Scientist: The target is a SufE family protein, with this sequence: MDNSSCLAKQDQLKKLFEGLPSQEERYQKIIAMGRAAKPLDACKRTEDRLVPGCQSLLYLDVSLIDGRLFLQAYSDALISSGLAELLIQVYQGEPPQSVIHCPPLFLKELGILSSLSPSRANGLKSLYEKLQKESLKFIASPL

The starting binder is: PSEARVGLAALLEETDRVRKGPPPSAAEVERLADRFVAKLSLYYDLINDDDADEDDIRATARLMNRVFGNLLDLRAAWRAQ

The two are predicted to dock like this:
Amino acid sequence: MDNSSCLAKQDQLKKLFEGLPSQEERYQKIIAMGRAAKPLDACKRTEDRLVPGCQSLLYLDVSLIDGRLFLQAYSDALISSGLAELLIQVYQGEPPQSVIHCPPLFLKELGILSSLSPSRANGLKSLYEKLQKESLKFIASPL
Amino acid sequence: PSEARVGLAALLEETDRVRKGPPPSAAEVERLADRFVAKLSLYYDLINDDDADEDDIRATARLMNRVFGNLLDLRAAWRAQ
Repeated sequence: MDNSSCLAKQDQLKKLFEGLPSQEERYQKIIAMGRAAKPLDACKRTEDRLVPGCQSLLYLDVSLIDGRLFLQAYSDALISSGLAELLIQVYQGEPPQSVIHCPPLFLKELGILSSLSPSRANGLKSLYEKLQKESLKFIASPL
Repeated sequence: PSEARVGLAALLEETDRVRKGPPPSAAEVERLADRFVAKLSLYYDLINDDDADEDDIRATARLMNRVFGNLLDLRAAWRAQ
């Protein structure tokens, strides 16, 4: 499996955080990224798109356009929107199998996982799990 | 060996067995895919554990890739019906 595009996107995100020495500056950068993202339309904020186990409301839409992922999210919490945008920037336009073969190691490498409260870290894990489950439907699910 | 590795090894054995039999139903493929997602959750914990054994991580990744390949084959067999 060729993961070079997904890995390059993770490297680009790491470079965006280089030169931000404190976890507070990195946290504010994540919030800014979420604020800049186009949110999932309100009409698509349905129960089947809700990420389970999150402290905040977090919706993820996963669709396939021409064999490639098209991802949109909305959250009522700024940090949750930012964390979702980090994952979206890695996997947007990638084949669905990339979500399985190219784990988001940049989150650990940037110290993001260690800087989150347990609740926020569990929410991020749940978001990634939902992304994987929805992406697998395009691969394994017959619907 | 990690829980992820043990779980994926068991799932590999089962998906290999199903591949050797008659083409699976859609419900069977979906059930196996759901179990795979559950094991991927354990793999996420493994790769983010600072104390995890690198050999265990690599072995687990290889099992994950083989199970994924089996799931693709099972879907193809179902669609060929």

All structures and binding outcomes here are predicted, not measured.

Does the binder mutant with p.Asp45Tyr and p.Trp78Ala give the target a stronger partner than the starting design?

Colleague: No, it is predicted to be a far weaker one. Binder Asp45, on helix 2, forms a salt bridge with target Lys125, and binder Trp78, on helix 3, rests against target Pro142. The substitutions remove both the charge and the large ring, and the mutant cannot be placed reliably. Either loss could matter. The starting design is still the running best.

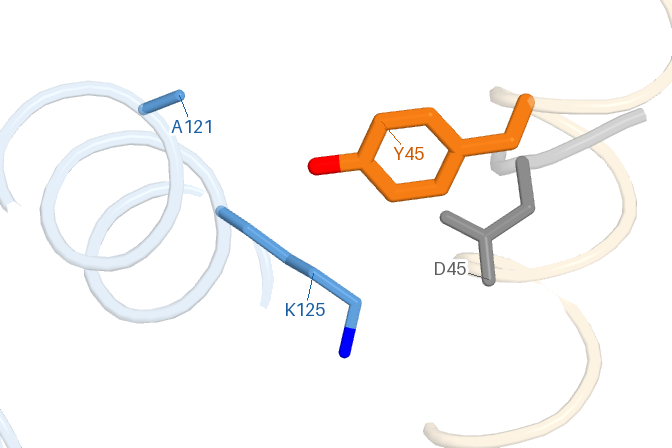
Binder p.Asp45Tyr is shown near target Ala121 and Lys125, with the old side chain gray, the new one orange and target residues blue. Here and below, any dashes link polar atoms that lie close in one sampled model; the text goes by what most predictions agree on, which may be fewer bonds.

Scientist: How do you rate p.Leu40Ala with p.Trp78Tyr: better, worse or equivalent?

Colleague: Worse, by prediction. Binder Leu40 nestles against target Ile100 and Gln132, whereas alanine only grazes Gln132. Binder Tyr78 does not keep tryptophan's hold on target Pro142. Lost packing at either site may outweigh the contacts gained elsewhere.

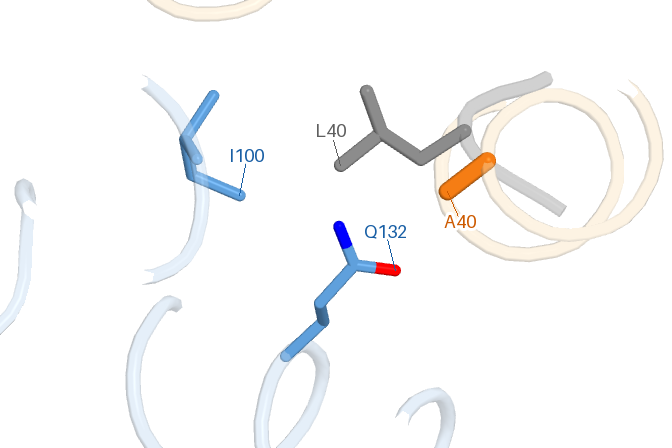
Binder p.Leu40Ala is shown with target Ile100 and Gln132.

Scientist: Is it true that p.Ala33Met with p.Phe68Lys binds more poorly than the running best?

Colleague: Yes, predicted binding is far poorer. Binder Ala33 only brushes the target, but binder Phe68 lies among target Gln97, Ile100, His101, Leu136 and Ile139. A charged lysine probably suits that largely nonpolar patch badly, though no dependable complex emerges and the methionine may contribute.

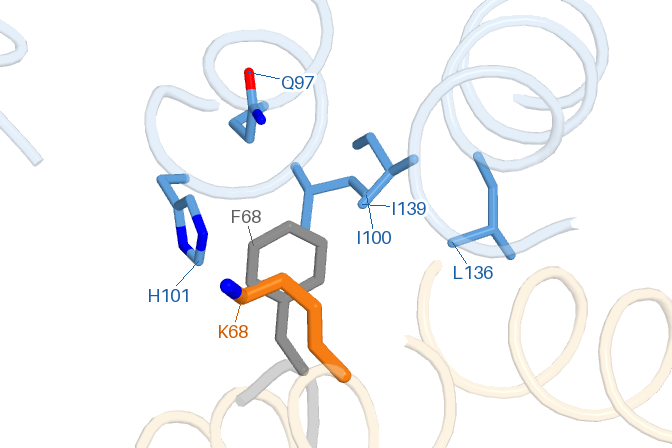
Binder p.Phe68Lys is shown with target Gln97, Ile100, His101, Leu136 and Ile139.

Scientist: In which direction do p.Phe36Leu and p.Asn65Tyr together push binding?

Colleague: Sharply downward, in the prediction. Binder Phe36 contacts target Ile100 and Leu136, and binder Asn65 hydrogen-bonds to target His101. The mutant has no trustworthy bound arrangement, so I cannot say what replaces those contacts.

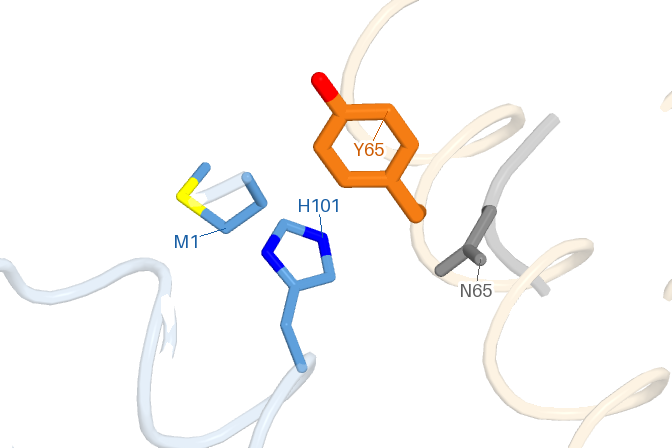
Binder p.Asn65Tyr is shown with target Met1 and His101.

Scientist: Would p.Phe36Leu alone be a step backward?

Colleague: Yes, modelled binding worsens. Leucine keeps the contact with target Leu136 but loses Ile100, suggesting that the ring's reach is useful. The drop is smaller than with the pair, so p.Asn65Tyr probably adds harm there.

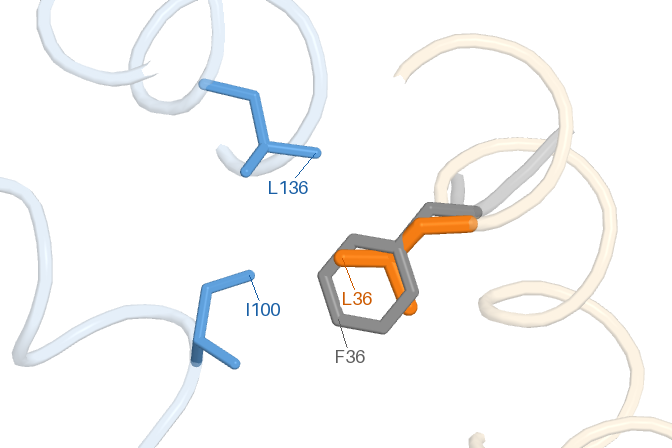
Binder p.Phe36Leu is shown with target Ile100 and Leu136.

Scientist: Does p.Arg75Phe improve recognition of the target?

Colleague: Yes, predicted recognition improves greatly. Binder Arg75, on helix 3, hydrogen-bonds to the backbone of target Phe138 and Ile139 and leans on Ile139 and Ala140. Phenylalanine gives up those bonds and covers target Leu136, Ile139 and Ala140, a nonpolar surface that seems to prefer a ring to a charge. Binder Tyr44 also gains contact with target Pro104 and Leu107. This mutant becomes the running best.

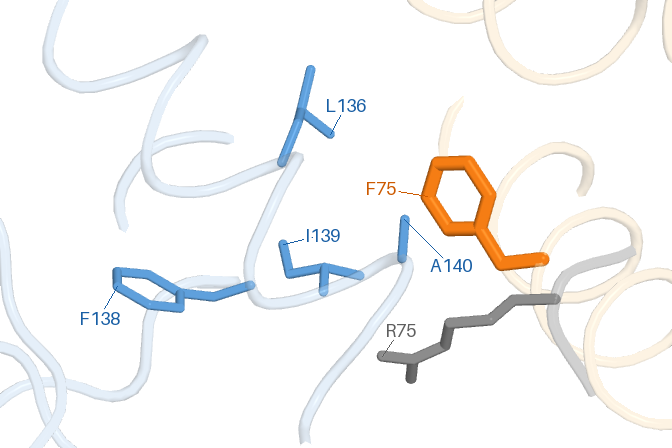
Binder p.Arg75Phe is shown with target Leu136, Phe138, Ile139 and Ala140.

Scientist: Could you check whether adding p.Asn65Phe makes a stronger partner?

Colleague: It makes an equivalent one, as computed. Binder Asn65 now only skims target His101, and phenylalanine packs against it. Other contacts are traded, with binder Tyr44 losing target Pro104 and Leu107, so gains and losses may cancel. The substitution is not kept.

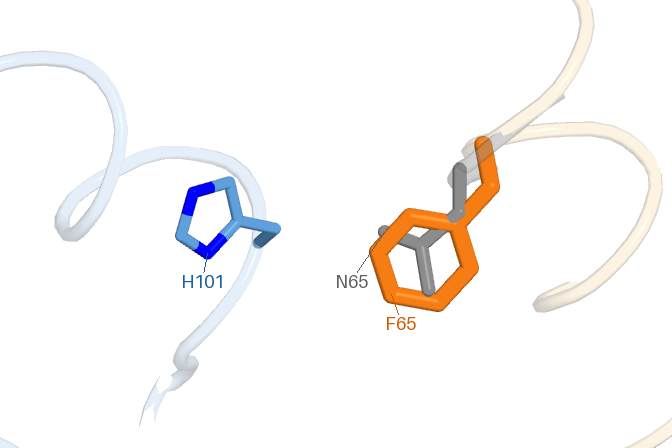
Binder p.Asn65Phe is shown with target His101.

Scientist: Is the mutant with p.Asn48Thr and p.Phe75Glu better, worse or equivalent?

Colleague: It is predicted to be much worse. Binder position 48 touches target Leu113 either way. Binder Glu75 leaves target Leu136 and Ile139, lying instead along Ala140, Ser141 and Pro142 and hydrogen-bonding to Ser141. Uncovering the nonpolar patch is the likelier cost, although the substitutions are not separated.

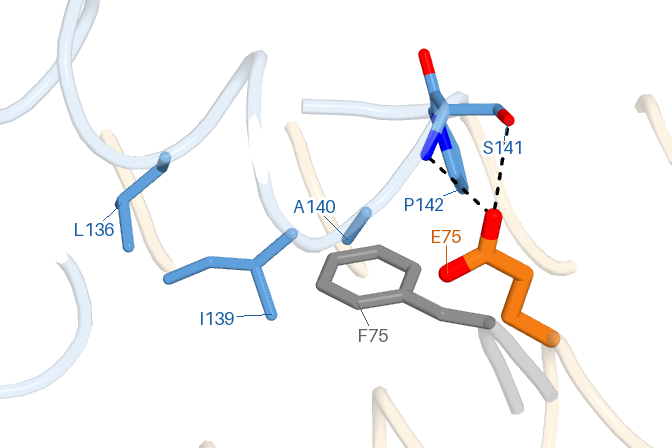
Binder p.Phe75Glu is shown with target Leu136, Ile139, Ala140, Ser141 and Pro142.

Scientist: Is it fair to say that p.Arg79Leu binds more poorly than the running best?

Colleague: Yes, far more poorly in the prediction. Binder Arg79, near the end of helix 3, hydrogen-bonds to the backbone of target Ile139 and Ala140 and rests on Pro142. Leucine's side chain cannot donate such bonds at the end of the target helix, which may be why the mutant finds no convincing placement.

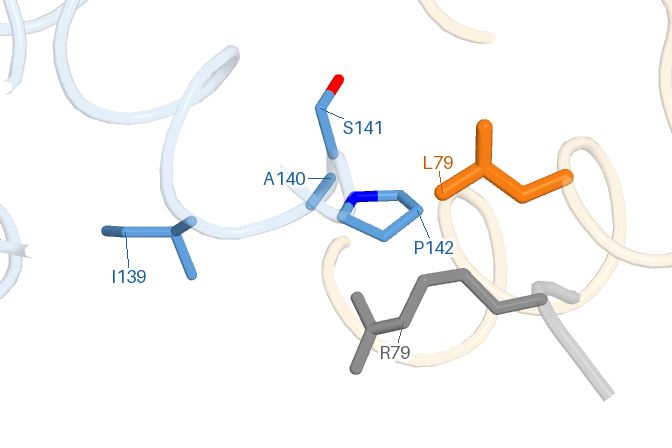
Binder p.Arg79Leu is shown with target Ile139, Ala140, Ser141 and Pro142.

Scientist: Which way does p.Asp49Gln move binding?

Colleague: Nowhere; predicted binding stays put. This binder loop residue hydrogen-bonds to target Lys108 through its own backbone both before and after, so the side chain probably matters little. The running best keeps aspartate.

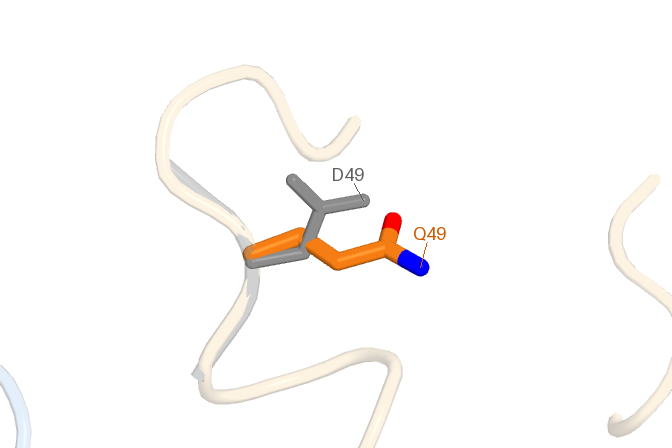
Binder p.Asp49Gln is shown, with no target residue near enough to draw.

Scientist: Would p.Ala33Tyr with p.Ile47Met set the binder back?

Colleague: Yes, a long way in computed binding. Binder Tyr33 presses on target Leu136, which alanine hardly reaches, and binder Met47 adds target Pro103 to isoleucine's Pro104 and Leu105. However, binder Phe75 loses target Ile139, and binder Tyr44 loses target Pro104 and Leu107. The longer side chains may disturb their neighbours, but the contacts do not fully explain so large a drop.

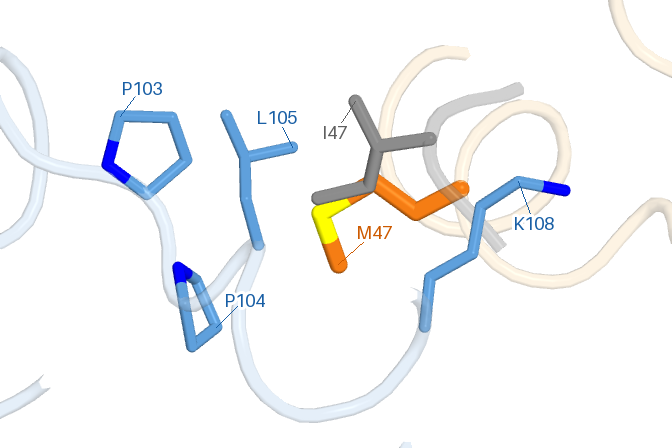
Binder p.Ile47Met is shown with target Pro103, Pro104, Leu105 and Lys108.

Scientist: Do p.Phe36Leu and p.Phe68Val confer better recognition?

Colleague: No, modelled recognition is far worse. Binder position 36 trades target Ile100 for Leu136. Binder Val68 only grazes target Ile100 and His101, and loses Gln97 and Ile139. Both replacements are hydrophobic, so size and shape appear to matter here too.

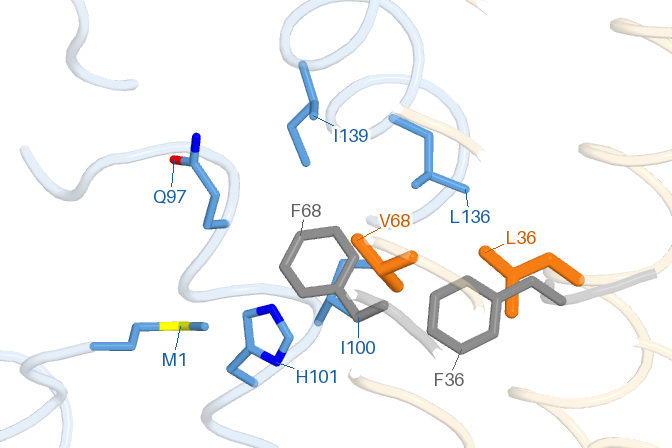
Binder p.Phe68Val and p.Phe36Leu are shown with target Gln97, Ile100, His101, Leu136 and Ile139.

Scientist: Does p.Ser41Tyr give the target a stronger partner?

Colleague: No, a much weaker one is expected. Binder Ser41, on helix 2, hydrogen-bonds to target Lys125, while the mutant has no reliable fit. Tyrosine also carries a hydroxyl, but on a bulky ring that probably cannot be accommodated so close to the target.

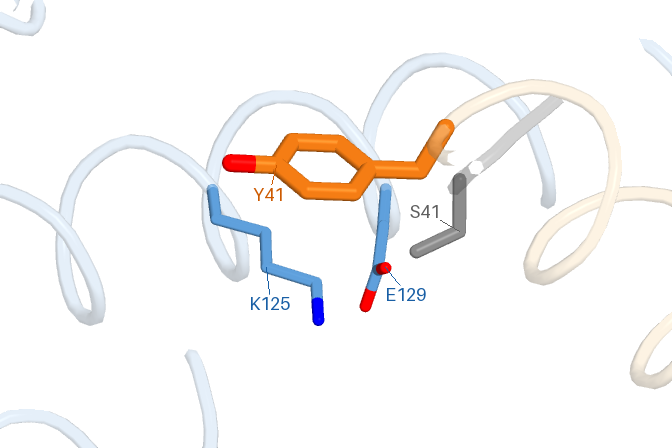
Binder p.Ser41Tyr is shown with target Lys125 and Glu129.

Scientist: What is your verdict on p.Asp45Ser with p.Met64Phe: better, worse or equivalent?

Colleague: Far worse, as predicted. Binder Phe64 packs against target Ile100 and His101, where methionine makes only glancing contact with Ile100 and Pro103. But binder Ser45 loses the salt bridge to target Lys125, and the binder shifts, pulling its Phe36 off target Ile100. New salt bridges to target Lys133 and Lys137 apparently do not compensate. Either substitution could drive the shift.

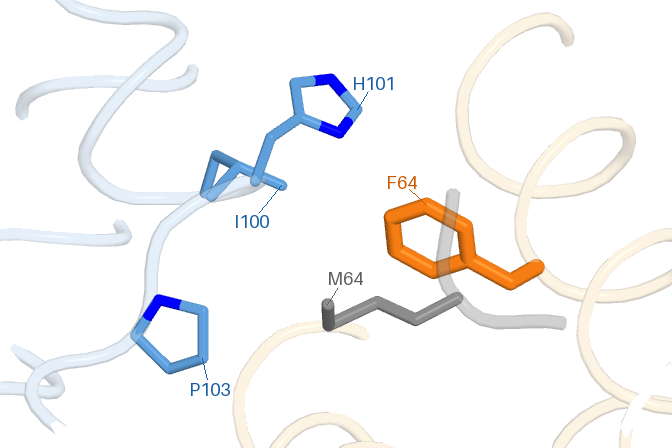
Binder p.Met64Phe is shown with target Ile100, His101 and Pro103.

Scientist: In your opinion, does p.Asp16Glu with p.Tyr44Trp bind more poorly than the running best?

Colleague: No, predicted binding is comparable. Binder position 16, on helix 1, has no lasting target contact either way. Binder Trp44 keeps tyrosine's contacts with target Pro104, Lys125 and Tyr128 and swaps Leu107 for Leu113, so another large aromatic seems acceptable. Neither substitution is carried forward.

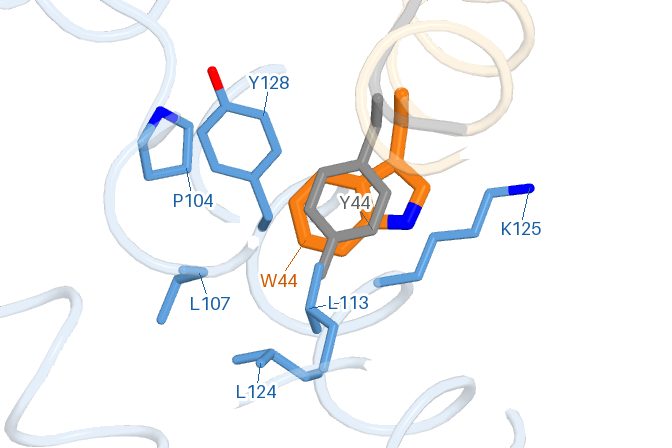
Binder p.Tyr44Trp is shown with target Pro104, Leu107, Leu113, Lys125 and Tyr128.

Scientist: Where do p.Ser41Asp and p.Asp50Asn take binding?

Colleague: Steeply downward, by computation. Binder Ser41 hydrogen-bonds to target Lys125, and binder loop residue Asp50 lightly touches target Lys108; the mutant yields no credible complex. Aspartate might seem to suit target Lys125, but target Glu129 is also nearby and could repel it. The loop's lost charge may count as well.

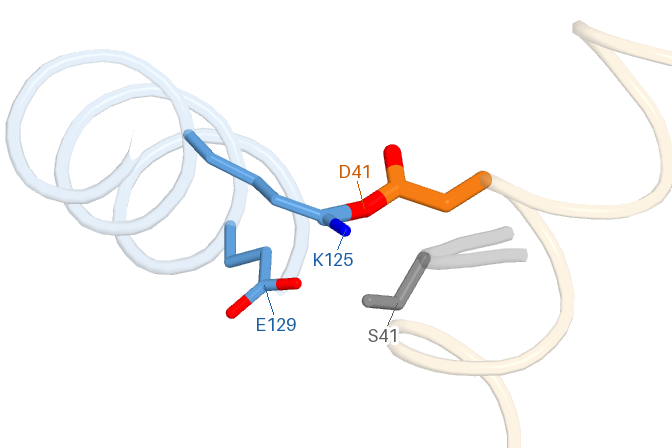
Binder p.Ser41Asp is shown with target Lys125 and Glu129.

Scientist: Would p.Met64Gln be a step backward?

Colleague: No, the prediction is more like standing still. Glutamine replaces methionine's faint contacts with a hydrogen bond to the backbone of target Ile100, while binder Phe68 loses target Gln97. The exchange seems even, and methionine stays.

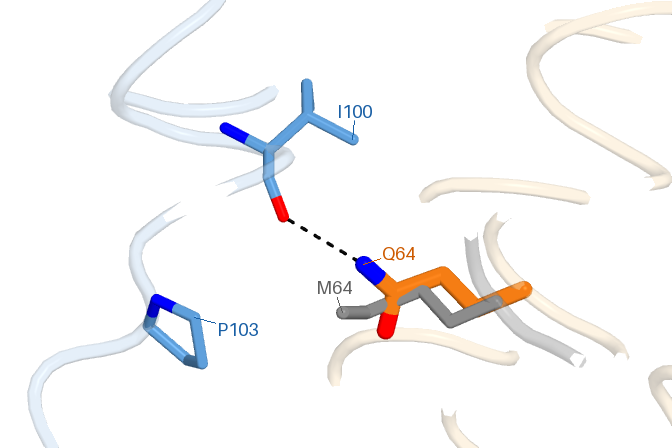
Binder p.Met64Gln is shown with target Ile100 and Pro103.

Scientist: Is the target recognised better with p.Tyr44Ala?

Colleague: No, predicted recognition worsens greatly. Binder Tyr44 spans target Pro104, Leu107, Lys125 and Tyr128, and the mutant cannot be positioned with any certainty. Since tryptophan is tolerated, the likely problem is the space that alanine leaves unfilled.

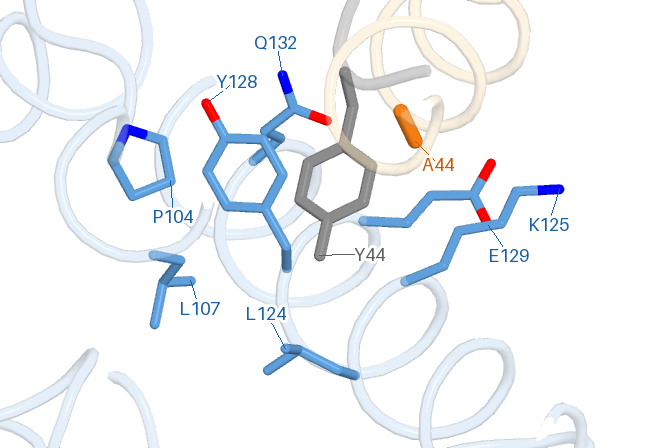
Binder p.Tyr44Ala is shown with target residues including Pro104, Leu107, Lys125 and Tyr128.

Scientist: Could you check whether p.Arg35Glu with p.Ile47Leu makes a stronger partner than the running best?

Colleague: Yes, it is predicted to be stronger. Binder position 35 has no persistent target contact before or after. Binder Leu47 keeps target Leu105 and exchanges Pro104 for Pro103. Nearby, binder Tyr44 gains target Pro103 and a hydrogen bond to the Pro104 backbone, while releasing Leu107 and Lys125. A better fit on this proline loop is plausible, but the charge reversal could also help. Both substitutions join the running best.

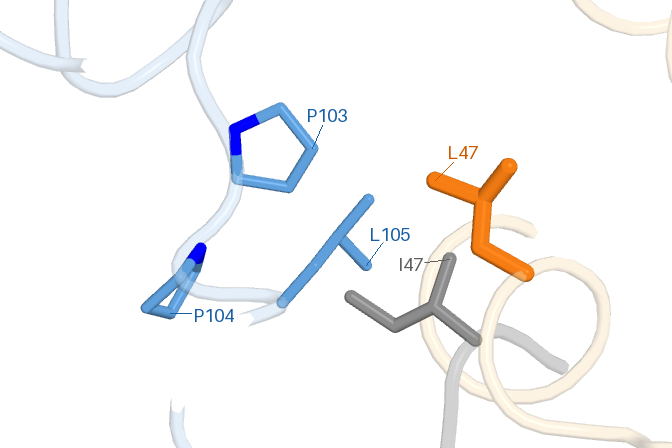
Binder p.Ile47Leu is shown with target Pro103, Pro104 and Leu105.

Scientist: Which design ranks highest overall?

Colleague: The one carrying p.Arg35Glu, p.Ile47Leu and p.Arg75Phe. It is predicted to bind far better than the start, with a confidently modelled interface. Its sequence is: PSEARVGLAALLEETDRVRKGPPPSAAEVERLADEFVAKLSLYYDLLNDDDADEDDIRATARLMNRVFGNLLDLFAAWRAQ

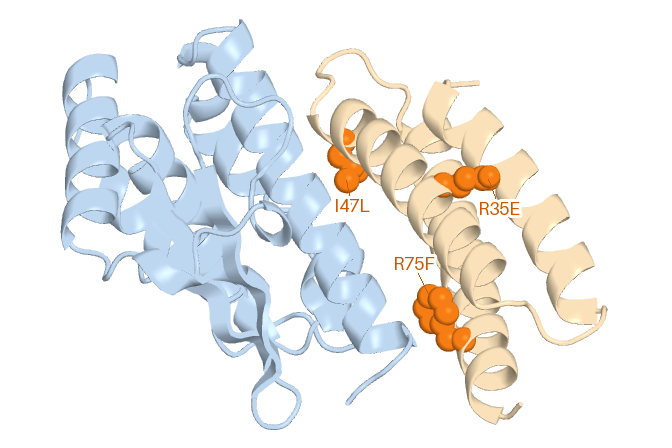
The whole final complex is shown with the target pale blue, the binder pale orange and side chains that differ from the start as orange spheres.

Scientist: What does this target want from a binder?

Colleague: The predictions favor broad nonpolar cover of target Ile100, Leu136, Ile139 and Ala140, supplied by binder Phe36, Leu40, Phe68 and Phe75. Around target Pro103, Pro104, Leu105 and Tyr128, they favor a large aromatic at binder position 44, with leucine at 47, though that leucine is only assessed alongside binder Glu35.

The favored polar contacts are a small binder Ser41 hydrogen-bonding to target Lys125 and Glu129, binder Asp45 and Asp50 pairing with target Lys125 and Lys108 respectively, and binder Arg79 reaching the backbone of target Ala140. Support for those aspartates is less direct, because they change only in paired substitutions.

On the binder, the predictions argue against shrinking the rings at 36 and 44, adding bulk at 41, or removing the hydrogen-bond donor at 79. Paired substitutions also caution against a small residue at 40, a small or charged one at 68, and an acid at 75. Binder positions 16, 49, 64 and 65 tolerate some substitutions, but an extra contact does not by itself bring better predicted binding.